# Nanobody variants against acylphosphatase

The target was an acylphosphatase from the Terrabacteria group.

Target sequence: MRRVRVTISGEVQGVGYRYTMQRVAERAGTVGWVRNLRDGRVEAEIEGTDAAVRDVLTWAAEGPRGGYVDDLSVQDLPPIGGDGFEVRRDG

Starting nanobody, numbered sequentially: EVQLVESGGGLVQPGRSLTLSCAASGFIHSISPRGWYRQAPGKQRELVAAISTDGTDYADSVKGRFTISRDNAKNSIYLQMNSLRPEDTALYYCAKVVSIWTYGDTTYRPAYWGQGTQVTVSS

In silico complex, binder last:
């Protein structure tokens, strides 16, 4: 099991990024959360198998059609478990 | 829609210089990361140089000879290529990239490509 903290910059708010990530993460079998930040970035934590986390990160770098991604910062974290993939309150 | 248009390629003698230009249009911010890639005959496309808000990166084979730069007002990047060698012969592509930082390392994922401009270094 692998857990990552991800910060995403670009045109990533108001384009369906969080809700599309939620669907991608659920389909991949990962748990965690995603939220908007006040500075215009998106932040997420994603936990699953190495392959599942890689699949979500591949999508995260691409993003939805209505926006574009500039930067993706990935930090490894200890797995903590949990259920589901939540769209969380803004930070 | 993002469009990237390269220019400045050509045939030059070894030791000479060229400047490549790439203008971006569409919804991309002028500070969005960009890069130059090249593909020599029979080889895979490889990163030559990248520029982001965090700085620049170069392939080892071009360090000290090539310089990437940007003009934010024109939404353009450039590649100054000095001391050209026959092995620099390739189709050069401009790309909009995603800068990916993982624990102690930066890599780049190309997201949009230009059409390419040919650079040929020959006697």
């Amino acid at each position: 099991m692998r857990r990552v903290r991800v910060t995403i910059s670009g045109e990533v708010q108001g384009v369906g990024y969080r809700y599309t990530m939620q669907r991608v993460a659920e389909r991949a079998g990962t748990v965690g959360w995603v939220r908007n930040l006040r500075d215009g970035r998106v932040e997420a934590e994603i936990e699953g198998t190495d392959a599942a986390v890689r699949d979500v990160l591949t999508w995260a770098a691409e993003g939805p059609r209505g926006g574009y991604v500039d930067d993706l910062s990935v930090q490894d974290l200890p797995p903590i478990g949990g259920d589901g993939f939540e769209v969380r309150r803004d930070g | 829609e993002v469009q990237l248009v390269e220019s400045g390629g050509g045939l030059v003698q070894p030791g000479r210089s060229l400047t490549l230009s790439c203008a971006a249009s569409g919804f991309i911010h002028s500070i969005s990361p960009r890069g130059w890639y090249r593909q020599a005959p029979g080889k895979q496309r490889e990163l030559v140089a990248a520029i982001s808000t965090d700085g620049t990166d170069y392939a080892d084979s071009v360090k000290g000879r090539f310089t990437i730069s940007r003009d934010n007002a024109k939404n353009s990047i450039y590649l100054q290529m000095n001391s050209l060698r026959p092995e620099d012969t390739a189709l050069y592509y401009c790309a909009k990239v995603v800068s990916i930082w993982t624990y102690g390392d930066t890599t780049y994922r190309p997201a949009y490509w230009g059409q390419g401009t040919q650079v040929t270094v020959s006697s």

All structures and effects on binding described here came from computation, not experiment.

## CDR3 and CDR1 along the target strand

The first step put glycine in place of Ser99 in the nanobody's CDR3, and the variant ranked far worse than its parent, the starting design. The serine backbone had hydrogen-bonded to the backbone of Asp70 and Leu72 in a target strand. With glycine, the complex could not be modelled reliably. Glycine can form the same bonds, so its flexibility may have made the pairing harder to hold.

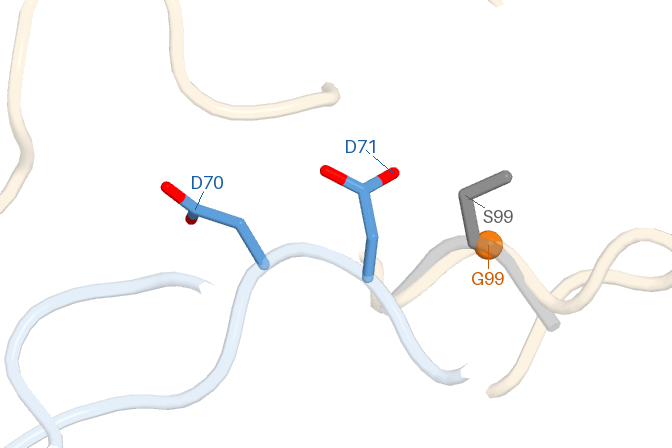
Glycine (orange) in place of Ser99 (gray), laid onto the parent's pose, with target Asp70 and Asp71 (blue). In every panel, a dashed line is a polar contact in that particular model; the discussion ignores those that don't recur across predictions.

Threonine in place of Val98, together with tryptophan in place of Ile100, was predicted to impair binding severely. In the parent, these CDR3 residues had rested against target Val69 and Leu72 respectively, but the variant found no convincing position. Added polarity or added bulk could have spoiled this hydrophobic fit, and the step did not separate them.

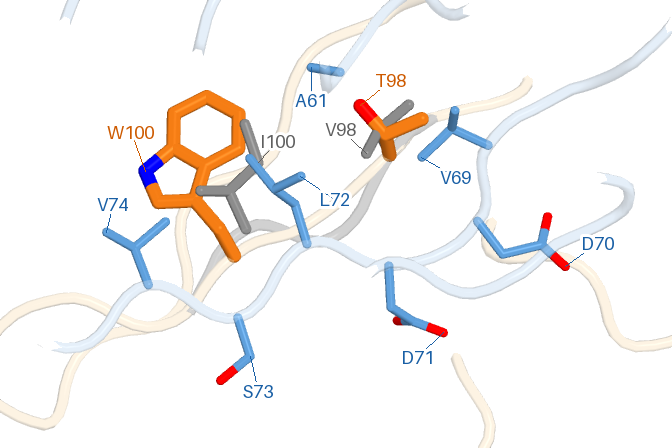
Threonine in place of Val98 and tryptophan in place of Ile100, overlaid on the parent's pose beside target Ala61 and Val69 through Val74.

In CDR1, tyrosine in place of Ser32 made the nanobody much less likely to bind, by the model. The serine had hydrogen-bonded to target Asp70, and the variant's placement was uncertain. Tyrosine also has a hydroxyl, but its ring probably took too much room and held that group in the wrong place.

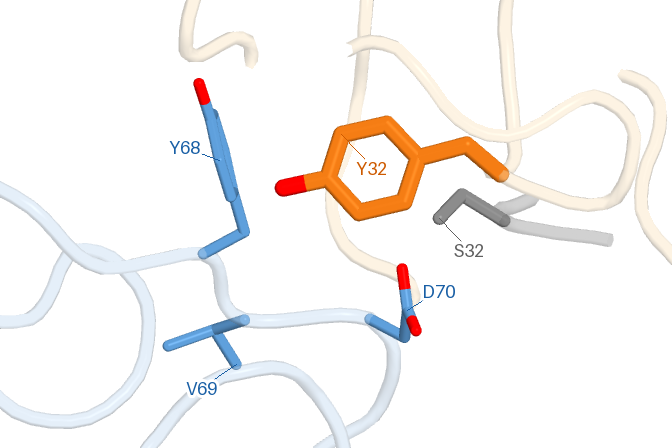
Tyrosine in place of Ser32, with target Tyr68, Val69 and Asp70.

Asparagine in place of Val98 ranked far worse. No dependable complex emerged, plausibly because a polar amide was a poor partner for target Val69. Changing this CDR3 position alone was therefore enough for a large predicted loss.

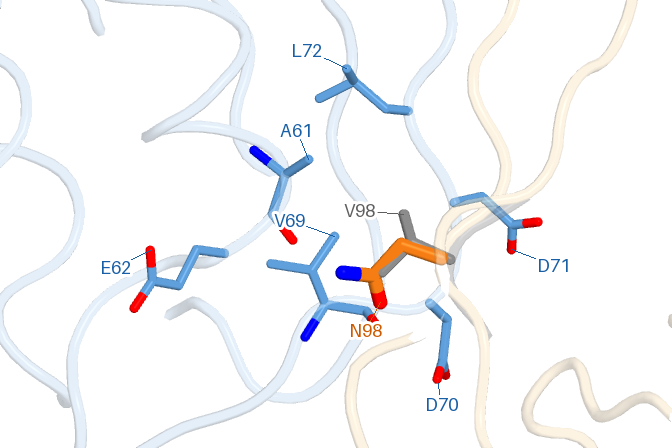
Asparagine in place of Val98, superimposed on the parent's pose near target Ala61, Glu62 and Val69 through Leu72.

With glutamine in place of Lys96 in CDR3, the design was predicted to bind far worse. The lysine had formed a salt bridge with target Asp70 and a hydrogen bond to the backbone of target Val69. Glutamine can donate hydrogen bonds but has no charge, which may explain why the variant could not be placed with confidence. The starting design remained the parent.

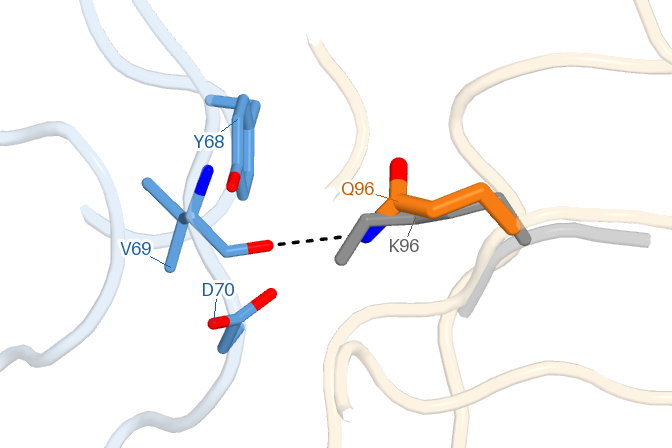
Glutamine in place of Lys96, with target Tyr68, Val69 and Asp70.

## The middle and far side of CDR3

Glycine in place of Tyr103 was predicted to improve binding, and this variant became the parent. Both residues only grazed target Val74, so the contacts did not explain the gain. Glycine may have let the loop turn more easily.

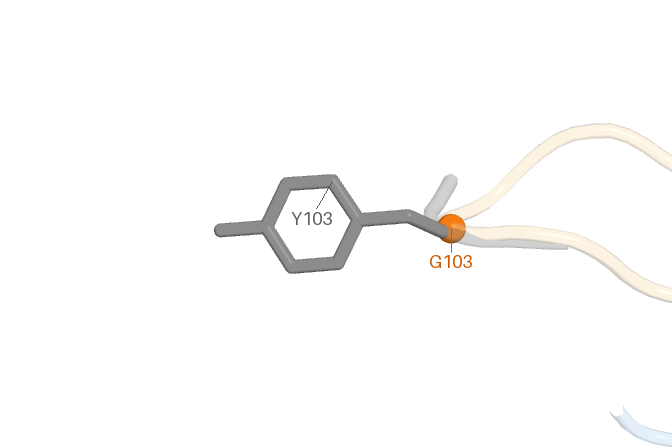
Glycine in place of Tyr103, with no target residue near enough to be drawn.

Asparagine in place of Ser99 ranked about the same as the new parent and was not kept. The backbone pairing with target Asp70 and Leu72 persisted, while the asparagine lay against target Asp71 and hydrogen-bonded to it. Binder Ile28 also settled against target Tyr68. These added contacts brought no net benefit, perhaps because the polar groups had to give up water to meet.

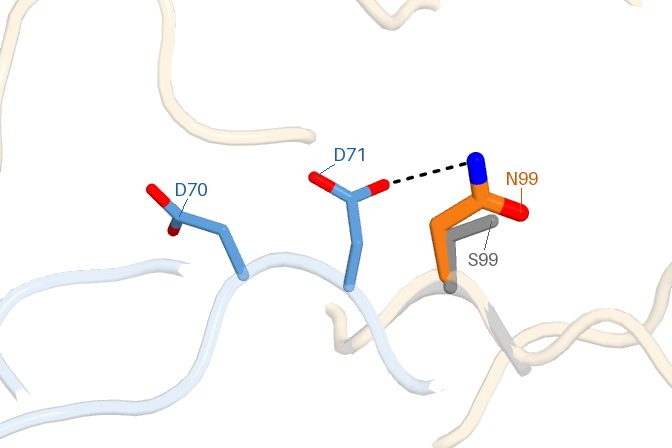
Asparagine in place of Ser99, beside target Asp70 and Asp71.

Methionine in place of Ser99 was predicted to bind worse. It preserved the backbone pairing and leaned on target Asp71, but the backbone hydrogen bond from binder Phe27 to target Tyr68 disappeared. A long, nonpolar side chain was probably an unsuitable neighbour for the carboxylate.

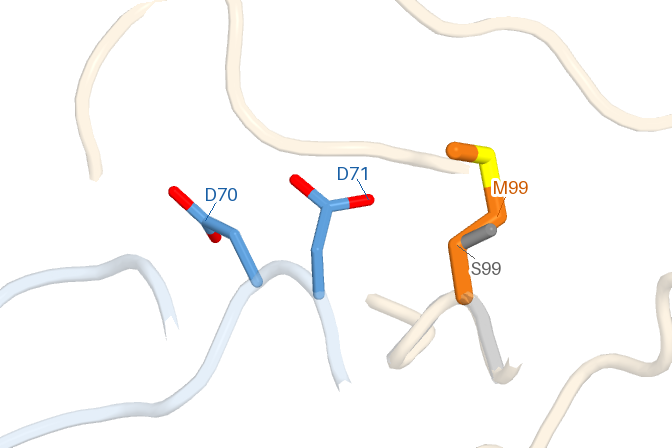
Methionine in place of Ser99, beside target Asp70 and Asp71.

The next step combined alanine in place of Ser99 with glutamine in place of Arg109, and it ranked worse. Alanine maintained the backbone bonds. Farther along CDR3, the arginine had lain against Glu62 in a target helix, whereas glutamine only brushed target Thr58, Ala61 and Glu62. Losing a positive charge near the glutamate was a plausible cost, although either replacement could have been responsible.

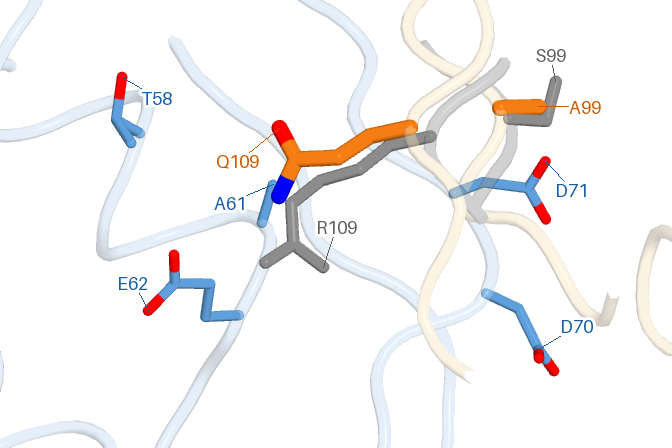
Alanine in place of Ser99 and glutamine in place of Arg109, with target Thr58, Ala61, Glu62, Asp70 and Asp71.

## Around target Asp70 and Glu62

Alanine in place of Ser32 was predicted to impair binding greatly. The hydrogen bond from CDR1 to target Asp70 gave way to a glancing contact, and new packing between binder Val98 and target Asp71 did not compensate. Since alanine is essentially serine without its hydroxyl, this pointed to the hydrogen bond itself as important.

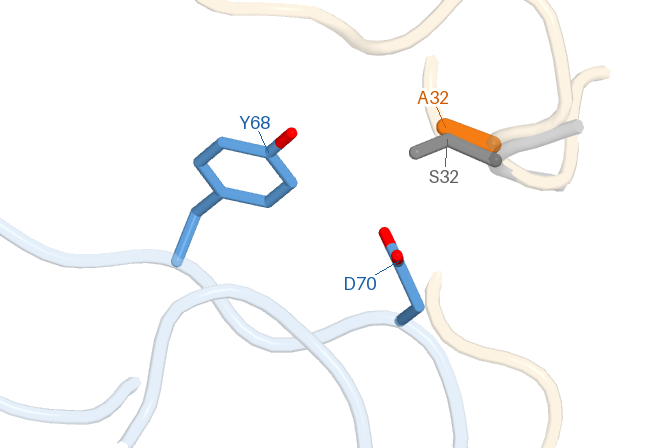
Alanine in place of Ser32, with target Tyr68 and Asp70.

By the model, isoleucine in place of Arg109 left the design less likely to bind. The arginine's contact with target Glu62 was gone, and isoleucine found no lasting partner. This single replacement supported a role for the long, basic side chain beside the acidic helix residue.

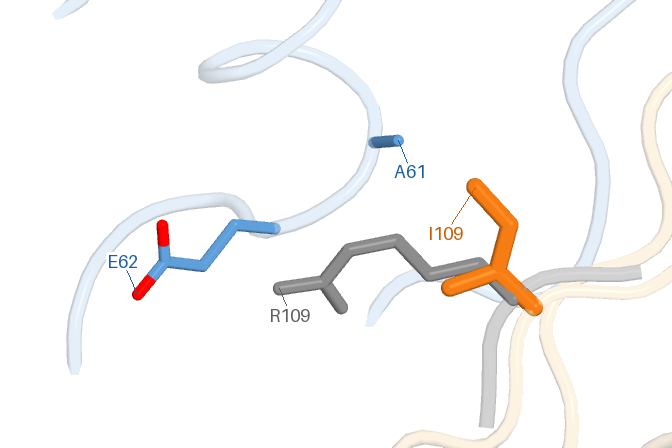
Isoleucine in place of Arg109, with target Ala61 and Glu62.

A variant with asparagine in place of Ser32 ranked far worse. Where serine had bonded to target Asp70, asparagine gave no trustworthy arrangement of the complex. Polarity alone was evidently insufficient, and the site seemed to need serine's short reach as well as its hydroxyl.

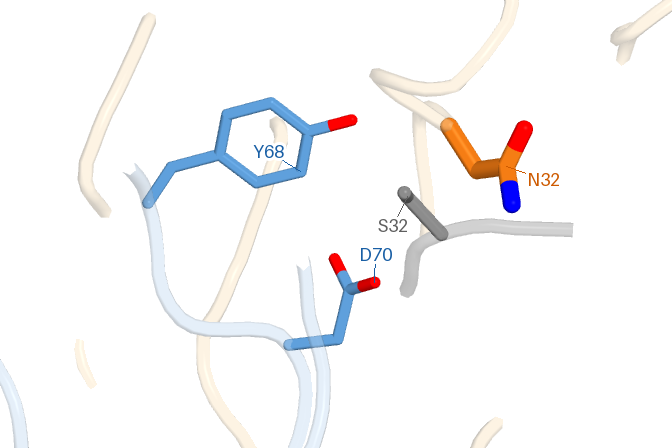
Asparagine in place of Ser32, with target Tyr68 and Asp70.

## CDR1 beside target Tyr68 and Asp70

Glutamine in place of Ile28 left predicted binding essentially unchanged and was not carried forward. The isoleucine had hardly reached target Tyr68. The glutamine's backbone hydrogen-bonded to that residue while binder Phe27 lost its equivalent bond, suggesting an even exchange.

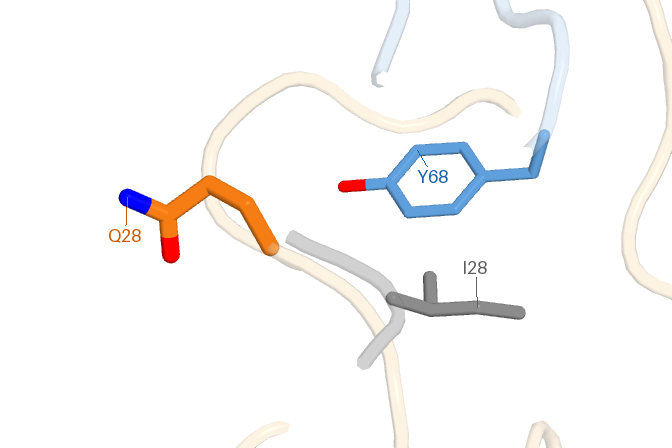
Glutamine in place of Ile28 near target Tyr68, with the parent laid onto the variant's pose.

Tyrosine in place of Pro33 was predicted to impair binding. Like proline, it sat against target Asp70, but binder Ser32 lost its hydrogen bond to that aspartate, and binder Phe27 lost its bond to target Tyr68. The compact, rigid proline had probably helped to position the neighbouring serine.

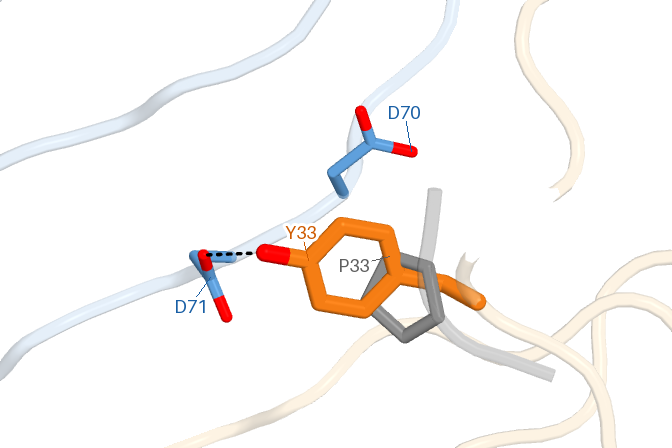
Tyrosine in place of Pro33, with target Asp70 and Asp71.

Serine in place of His29 ranked better and joined Gly103 in the parent. The position kept its backbone hydrogen bond to target Tyr68. Elsewhere, binder Phe27 lost its bond to that tyrosine, and binder Trp101 no longer rested on target Ser73. The contacts offered no reason for the improvement, but they suggested that the Phe27 bond was dispensable.

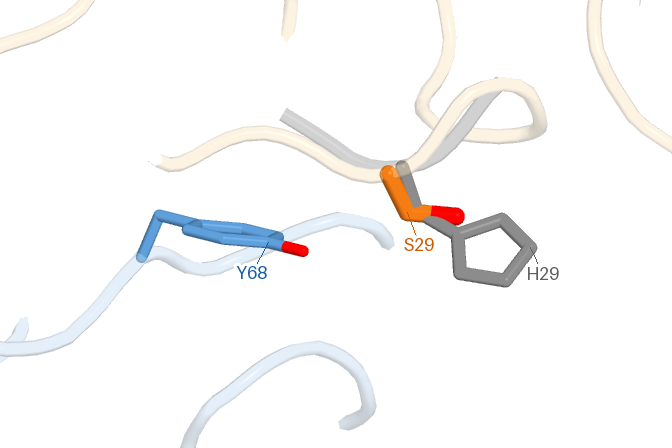
Serine in place of His29, beside target Tyr68.

## CDR3 near target Leu72 and Val74

With lysine in place of Trp101 and arginine in place of Asp105, the nanobody was predicted to bind better, and both replacements were kept. Lysine made the same backbone bonds to target Leu72 and Val74 as tryptophan had, while neither residue at binder position 105 touched the target consistently. The added positive charge may have suited a site bearing Glu62, Asp70 and Asp71, but no new salt bridge appeared, and neither replacement could be credited alone.

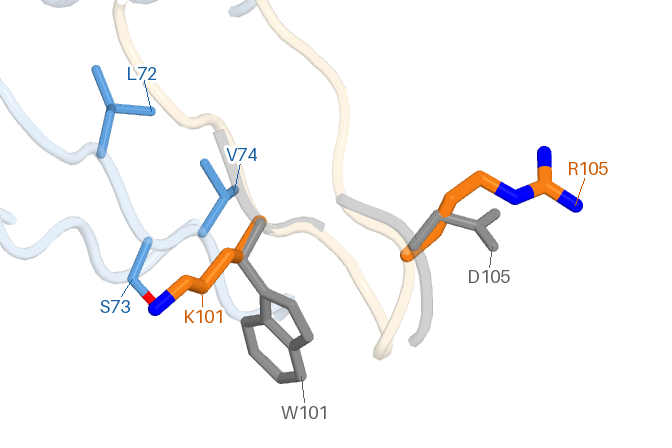
Lysine in place of Trp101 and arginine in place of Asp105, with target Leu72, Ser73 and Val74.

## The whole interface

The best design carried Ser29, Lys101, Gly103 and Arg105. It ranked far better than the start, and its interface was predicted with confidence.

Final nanobody: EVQLVESGGGLVQPGRSLTLSCAASGFISSISPRGWYRQAPGKQRELVAAISTDGTDYADSVKGRFTISRDNAKNSIYLQMNSLRPEDTALYYCAKVVSIKTGGRTTYRPAYWGQGTQVTVSS

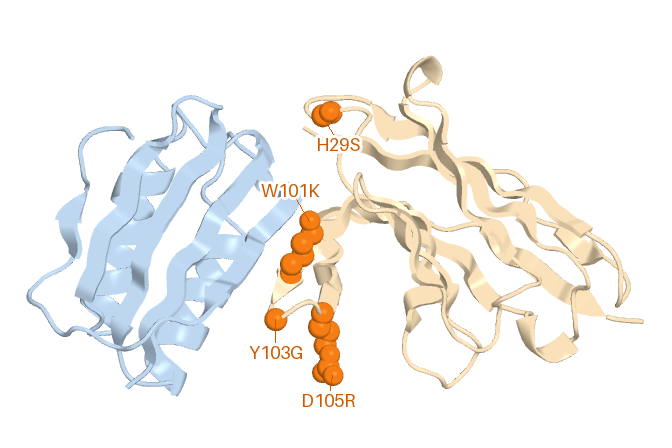
The final complex, with the target pale blue, the binder pale orange and side chains that differ from the start as orange spheres.

The predictions favored a binder that followed the target strand from Tyr68 to Val74, pairing backbone to backbone through CDR3 positions 99 and 101. Hydrophobic Val98 and Ile100 of the binder met target Val69 and Leu72, although Ile100 was never varied alone. Target Asp70 was best served by the charge of binder Lys96 and the small hydroxyl side chain of Ser32, with Pro33 alongside. Binder position 99 did best with serine or asparagine, and position 109 with arginine beside target Glu62.

The replacements to avoid, by these predictions, were those that disturbed the partners of target Asp70, put a polar amide at binder position 98, or placed glycine or methionine at 99. The favored changes left that core intact: smaller residues at binder positions 29 and 103, and basic residues introduced together at 101 and 105.